# Designing a nanobody against ribosomal protein uL24

The target was large ribosomal subunit protein uL24 from Spirochaetales.

Target sequence: MQNKTTVNTKLKKNDLVMVVSGKEKGKTGRILKLDLNKGRVIVEGVNMVKKAVRRKDQNDRGGIMEIEGSIHISNVMAVDKSGKPTRLTFTLDNGKKVRTSVRTGEAL

Starting nanobody, numbered sequentially along the chain: DVQLQESGGGSVQAGGSLTLSCTASGLDPRRTSMGWYRQAPGKERELIATIFRLGLIYYKDSVQGRFIITRDNTGDNTKSTVTLQMNRLKPEDTAVYYCNTRNVRTGRETWGQGTRVTVSS

Structure prediction before any mutation:
Amino acid sequence: MQNKTTVNTKLKKNDLVMVVSGKEKGKTGRILKLDLNKGRVIVEGVNMVKKAVRRKDQNDRGGIMEIEGSIHISNVMAVDKSGKPTRLTFTLDNGKKVRTSVRTGEAL
Amino acid sequence: DVQLQESGGGSVQAGGSLTLSCTASGLDPRRTSMGWYRQAPGKERELIATIFRLGLIYYKDSVQGRFIITRDNTGDNTKSTVTLQMNRLKPEDTAVYYCNTRNVRTGRETWGQGTRVTVSS
Repeated sequence: MQNKTTVNTKLKKNDLVMVVSGKEKGKTGRILKLDLNKGRVIVEGVNMVKKAVRRKDQNDRGGIMEIEGSIHISNVMAVDKSGKPTRLTFTLDNGKKVRTSVRTGEAL
Repeated sequence: DVQLQESGGGSVQAGGSLTLSCTASGLDPRRTSMGWYRQAPGKERELIATIFRLGLIYYKDSVQGRFIITRDNTGDNTKSTVTLQMNRLKPEDTAVYYCNTRNVRTGRETWGQGTRVTVSS
């Protein structure tokens, strides 16, 4: 019997989310990756960290590339059509299950 | 500031292919994601494909495997062209297609004027 111990979320790749706590609070971006085993998410434009990149070219001094670091999934919420963070639920739309903003009652 | 120029589109029979192109100027490609939306008659505009600033790609399920988005940034870092290759077109793909850019730091979006695609059975 498989027991699910991962973070339970309705968030998906490419959802627009807002950071609701922590150092990045107030920033928005689309989800690039989810790691539900670790409960972490990578959001475009959020938690930018600098990483030295080494090239194998003799004249390459190396470069600095900014990439998104992961943040804990509890620090983000989906953004609904009104532009505000919301929890998600499922409702039926023409017999099909859709993710819906708890705040507005409208599909995401 | 950001300006979009769309091209492509037109009419094809079901099973055919079309390629849409969108050139954005006045942007920093490293801070901008780009994508395609479409709006069928009587329906809301829907996102169908996104190419993020570092090249990661998202497709809506209904177009996955049939549509291919690609992005080419110019060497002067002032223009970015996104292309949507649409294959095995179906009548339900009939819509006005819109190019979109999103600045990842500000959330600011810019929209194209729209390109009509008609797929006849």

All structures and all effects of substitutions were computed predictions, not measurements.

## CDR2 and the target's strands

The Phe52→Lys candidate was set against the parent, the best design so far, and its predicted binding was inferior. In CDR2 of the starting nanobody, Phe52 lay against target Asn14, Arg30, Leu32 and Glu44. With lysine, no reliable binding arrangement emerged. A long, positive side chain may have been unwelcome beside target Arg30, despite the nearby glutamate.

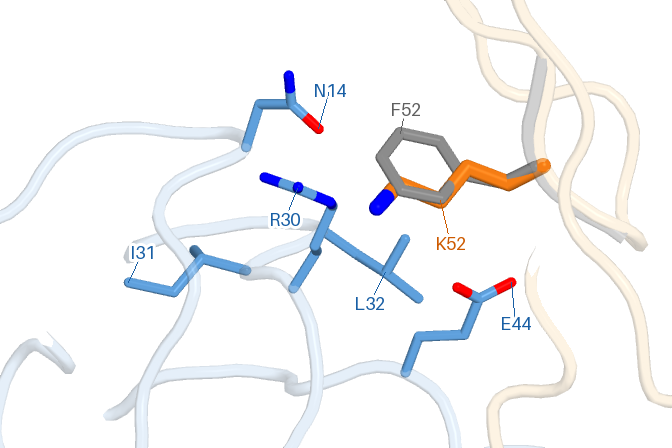
Phe52→Lys overlaid on the parent's pose, with the old side chain gray, the new one orange, and target residues including Asn14, Arg30, Leu32 and Glu44 blue. Here and below, any dashes link polar atoms that lie close in one sampled model; the text goes by what most predictions agree on, which may be fewer bonds.

Given Leu54→Gly, the next candidate was expected to fall short of the parent in binding. Leu54 only grazed target Glu68, so lost contact hardly explained why the complex became uncertain. Glycine's backbone freedom may have loosened CDR2.

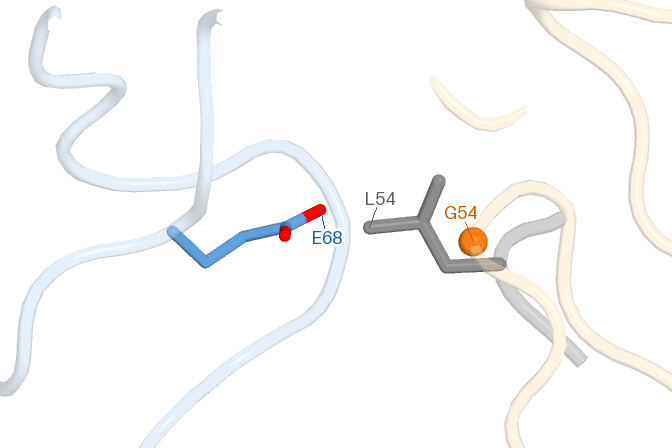
Leu54→Gly beside target Glu68.

For Arg53→Tyr, predicted binding deteriorated. Arg53 had made a backbone hydrogen bond to target Glu44 and a salt bridge with target Glu68, whereas the candidate could not be placed with confidence. Neutral tyrosine cannot form that ion pair, a likely reason for the loss.

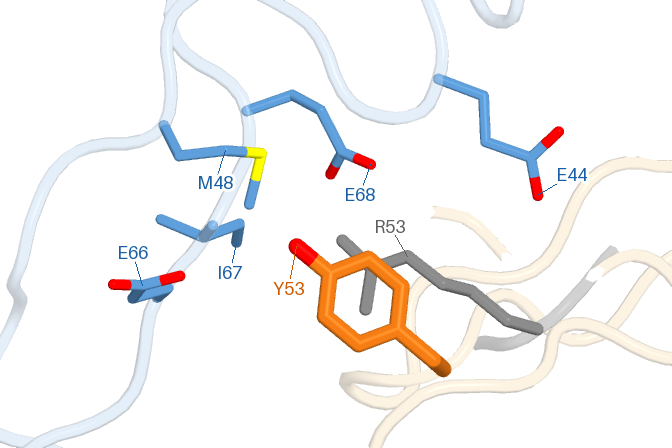
Arg53→Tyr near target Glu44, Glu66 and Glu68.

## The three loops around target Glu44 and Asn14

When introduced into CDR3, Val104→Leu impaired predicted binding. Valine had rested against target Glu44, but leucine left the nanobody's position in doubt. Since both are hydrophobic, the extra length or different branching probably mattered.

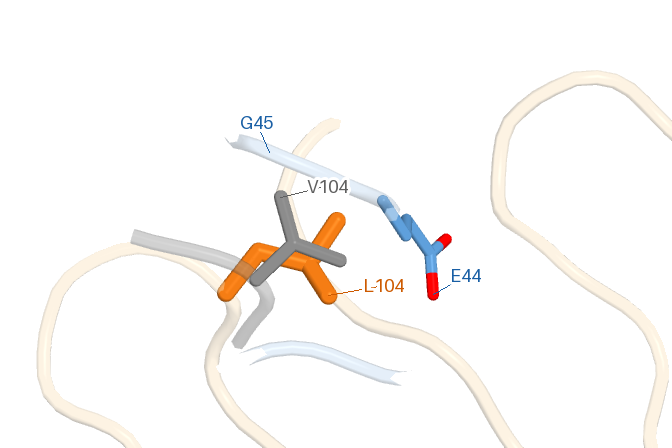
Val104→Leu beside target Glu44 and Gly45.

Compared with the parent, Thr50→Leu gave inferior modelled binding. Thr50, in CDR2, made only marginal contact with target Asn14, and the candidate yielded no dependable complex. Leucine added bulk and removed a hydroxyl, either of which could have been costly beside a polar amide.

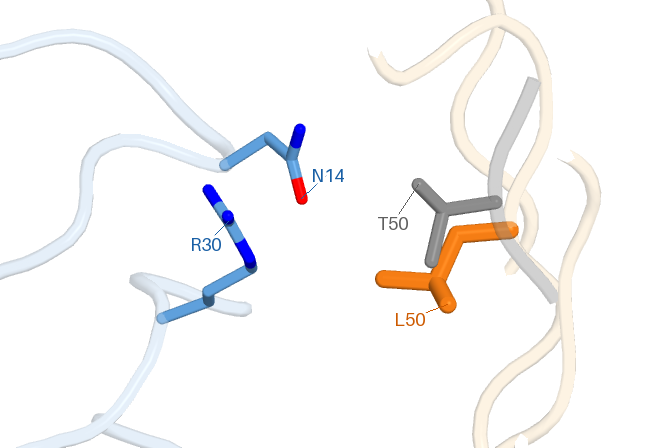
Thr50→Leu near target Asn14 and Arg30.

With Val104→Asn, the nanobody was expected to bind less well than the parent. Valine's packing against target Glu44 gave way to an uncertain arrangement. Asparagine is similar in size but polar, which suggested that compactness alone was insufficient.

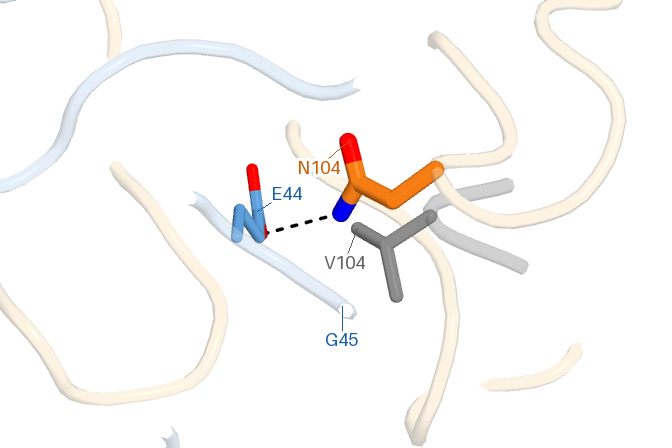
Val104→Asn beside target Glu44 and Gly45.

The prediction for Val104→Lys was that binding deteriorated. Lysine might in principle have paired with target Glu44, but no trustworthy complex supported this. Together, the substitutions at 104 suggested a need for a short, branched, nonpolar group: a glutamate offers carbon atoms to pack against as well as a charge.

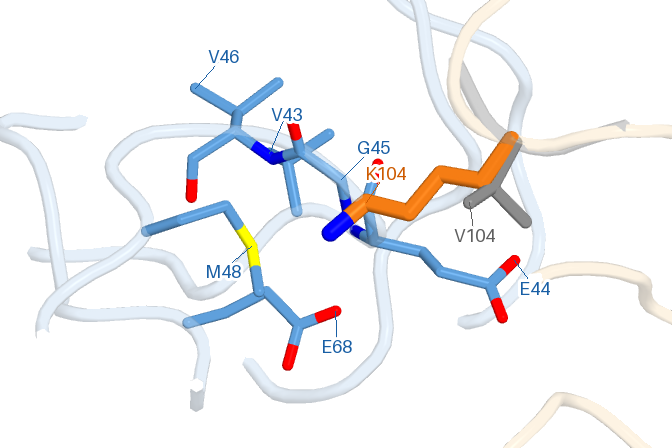
Val104→Lys overlaid on the parent's pose, near target Glu44, Gly45, Met48 and Glu68.

Placed in CDR1, Ser33→Leu impaired computed binding. Serine had just reached target Glu44, and with leucine the binding mode was unresolved. There may have been too little room for the larger side chain. The starting design remained the parent.

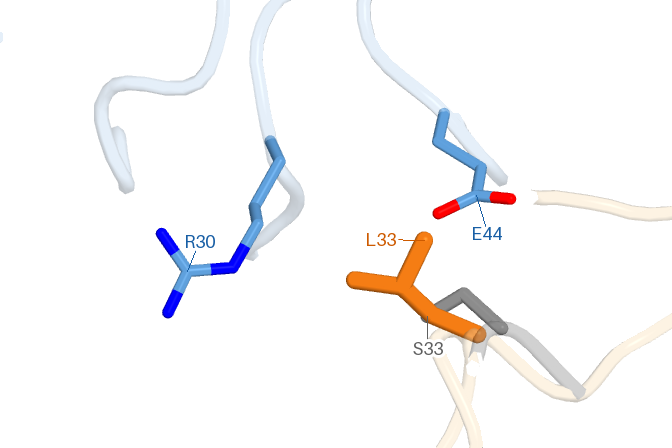
Ser33→Leu overlaid on the parent's pose, near target Arg30 and Glu44.

## The surface around target Lys13, Asn14 and Leu32

The Phe52→Ala candidate was set against the parent, and its predicted binding was superior. Where the ring had covered target Asn14, Arg30, Leu32 and Glu44, alanine merely brushed Leu32 and Glu44. Elsewhere, nanobody Val104 gained packing against target Gly45. Removing bulk may have let the neighbouring loops settle more closely, a relief that the long lysine would not have offered. A side chain with extensive contacts was thus not necessarily the most favorable one. This candidate became the parent.

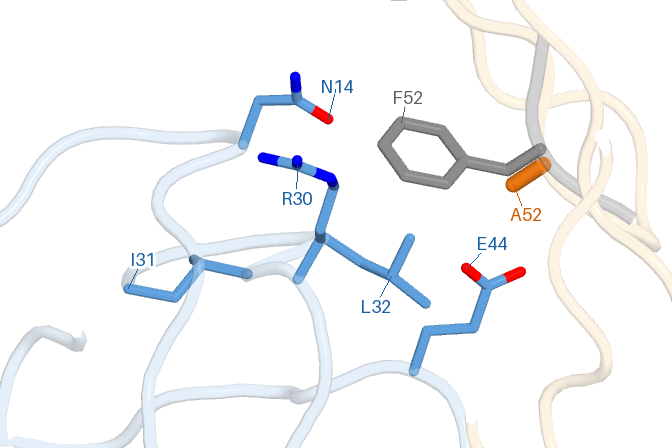
Phe52→Ala among target Asn14, Arg30, Leu32 and Glu44.

Given Leu56→Gln, the nanobody was expected to surpass this new parent in binding. Both side chains lay against target Leu32, so the contacts did not explain the gain. Glutamine may have preserved packing through its methylene groups while presenting a polar tip to solvent. Gln56 was carried forward in CDR2 alongside Ala52.

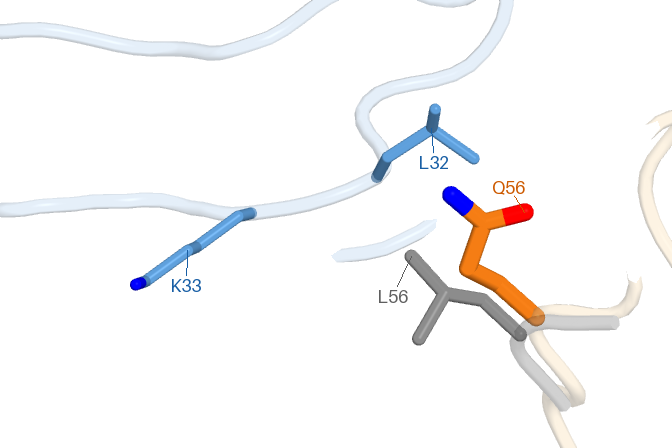
Leu56→Gln beside target Leu32 and Lys33.

For Tyr58→Trp, predicted binding improved. The CDR2 tyrosine had packed against target Asn14, and tryptophan kept that contact while extending to target Lys13. The broader indole ring plausibly suited the lysine's long hydrocarbon stem. Trp58 joined Ala52 and Gln56 in the parent.

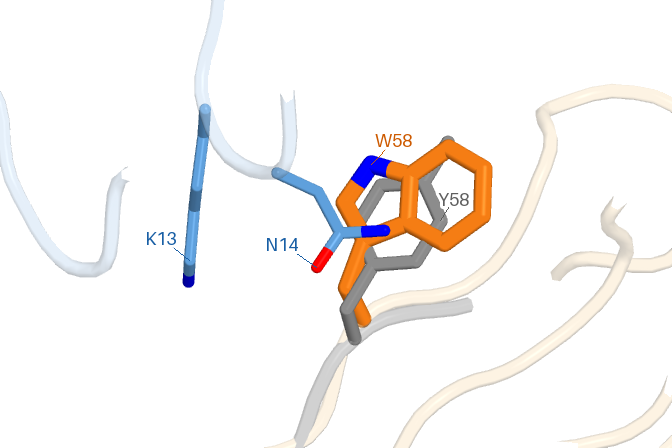
Tyr58→Trp beside target Lys13 and Asn14.

## Lightly contacting positions in CDR2 and CDR1

When introduced into this parent, Leu54→Pro severely impaired predicted binding. Leucine had only skimmed target Ile67 and Glu68, yet the proline candidate had no credible placement. Proline restricts the backbone and lacks an amide hydrogen. Taken with the glycine result, this suggested that position 54 mattered through the shape of CDR2.

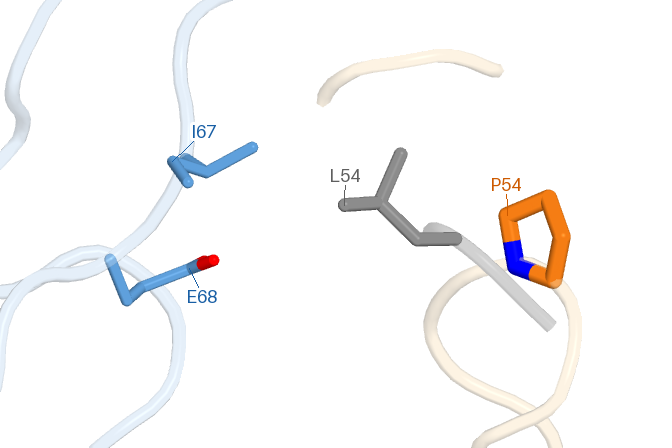
Leu54→Pro overlaid on the parent's pose, near target Ile67 and Glu68.

Set against the parent, Ile57→Val was essentially indistinguishable in modelled binding. Either CDR2 residue made only glancing contact with target Lys13. Nanobody Gln56 lost its packing against target Leu32 without an evident penalty, hinting that this contact was not essential. The parent kept Ile57.

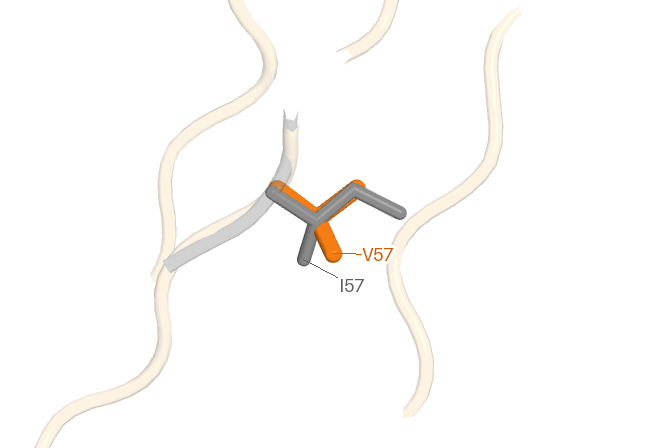
Ile57→Val, with no target residue close enough to be drawn.

With Ser33→Asp, the candidate was expected to fall far short of the parent in binding. Serine had sat at the edge of target Glu44, and aspartate left no reliable complex to inspect. Repulsion between the carboxylates was a reasonable inference. Alongside the leucine result, it pointed to a preference for a small, uncharged residue.

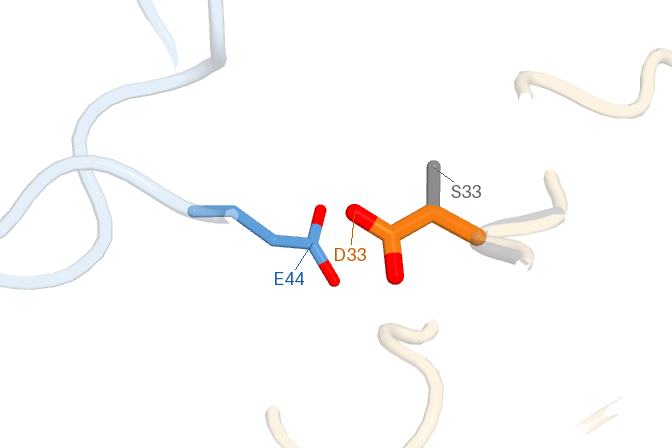
Ser33→Asp overlaid on the parent's pose, beside target Glu44.

## CDR2 from target Glu68 to Lys13

For Arg53→Gly, computed binding deteriorated. In this parent, Arg53 made its backbone hydrogen bond to target Glu44, a hydrogen bond to the backbone of target Glu66, and the salt bridge with target Glu68. Glycine retained only the bond to Glu44, which needed no side chain. A new salt bridge between nanobody Arg31 and target Glu66 apparently did not compensate.

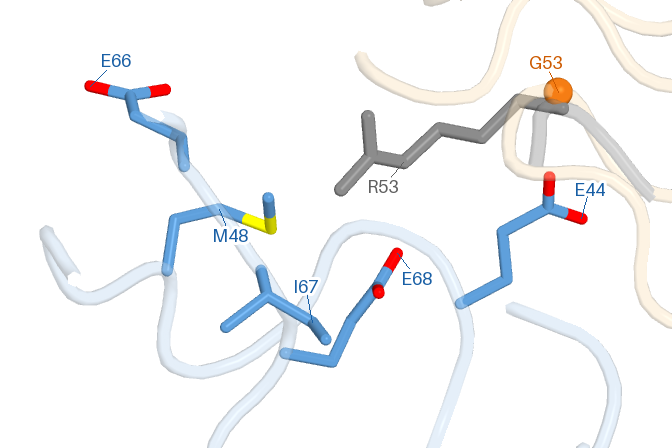
Arg53→Gly near target Glu44, Glu66 and Glu68.

Introduced again, now alongside Ala52, Gln56 and Trp58, Arg53→Tyr greatly impaired predicted binding. Tyrosine packed against target Glu68 and hydrogen-bonded to it, but the salt bridge and the bonds to target Glu44 and Glu66 disappeared. Nanobody Ser33 gained a hydrogen bond to target Glu44, while nanobody Val104 lost its packing against target Gly45. The ring may have shifted the interface in addition to removing the charge, which would explain a heavier penalty than glycine's.

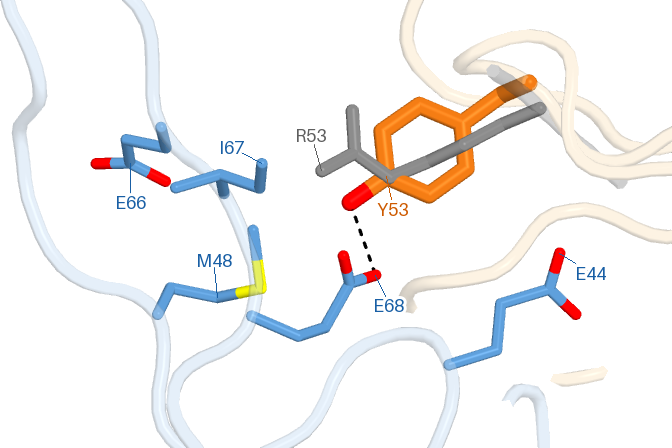
Arg53→Tyr in the updated parent, near target Glu44, Glu66 and Glu68.

The Trp58→Phe candidate was compared with the parent, and its predicted binding was inferior. Like the original tyrosine, phenylalanine lay against target Asn14 without packing against target Lys13. This supported the inference that tryptophan's reach supplied its advantage, and Trp58 was retained.

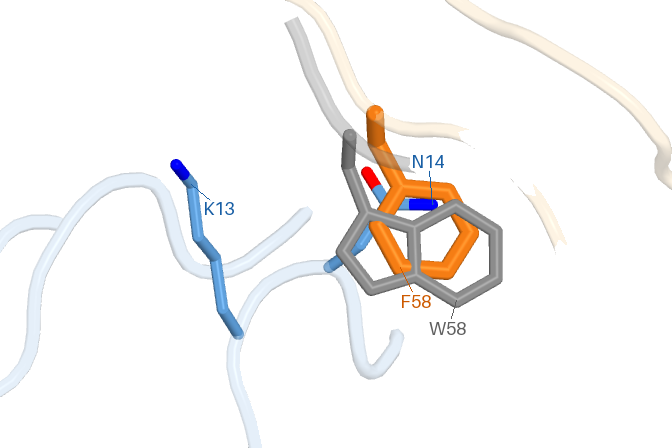
Trp58→Phe beside target Lys13 and Asn14.

## The interface as a whole

The best design was Phe52→Ala/Leu56→Gln/Tyr58→Trp. It was predicted to bind far better than the starting nanobody, and its interface was modelled with confidence.

Final sequence: DVQLQESGGGSVQAGGSLTLSCTASGLDPRRTSMGWYRQAPGKERELIATIARLGQIWYKDSVQGRFIITRDNTGDNTKSTVTLQMNRLKPEDTAVYYCNTRNVRTGRETWGQGTRVTVSS

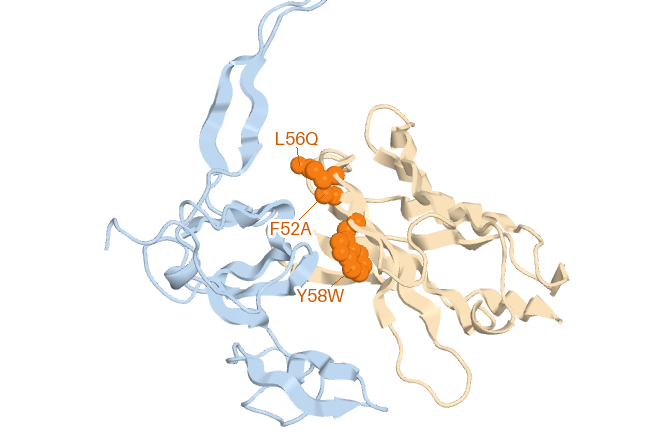
The final complex, with the target pale blue, the nanobody pale orange, and the side chains of Ala52, Gln56 and Trp58 as orange spheres.

In this complex, framework Tyr37 hydrogen-bonded to target Arg30, the nanobody's own Glu44 formed a salt bridge with target Lys81, and CDR3 Arg102 hydrogen-bonded to target Thr28. These positions were never varied, so their preferences remained unknown.

Among the positions tested, the predictions favored an interface carried by CDR2 with support from CDR3. They called for arginine at 53 to engage target Glu68 and the backbone of Glu66, a broad tryptophan at 58 across target Lys13 and Asn14, and a compact valine at 104 against target Glu44 and Gly45. Around these, they preferred a small alanine at 52, a polar glutamine at 56, serine at 33, leucine at 54, and threonine at 50, which hydrogen-bonded to target Asn14 in the final model.

The predictions disfavored phenylalanine or lysine at 52, loss of the arginine at 53, glycine or proline at 54, and smaller rings at 58. They also weighed against longer or polar side chains at 104, leucine at 33 or 50, and especially aspartate at 33, beside target Glu44.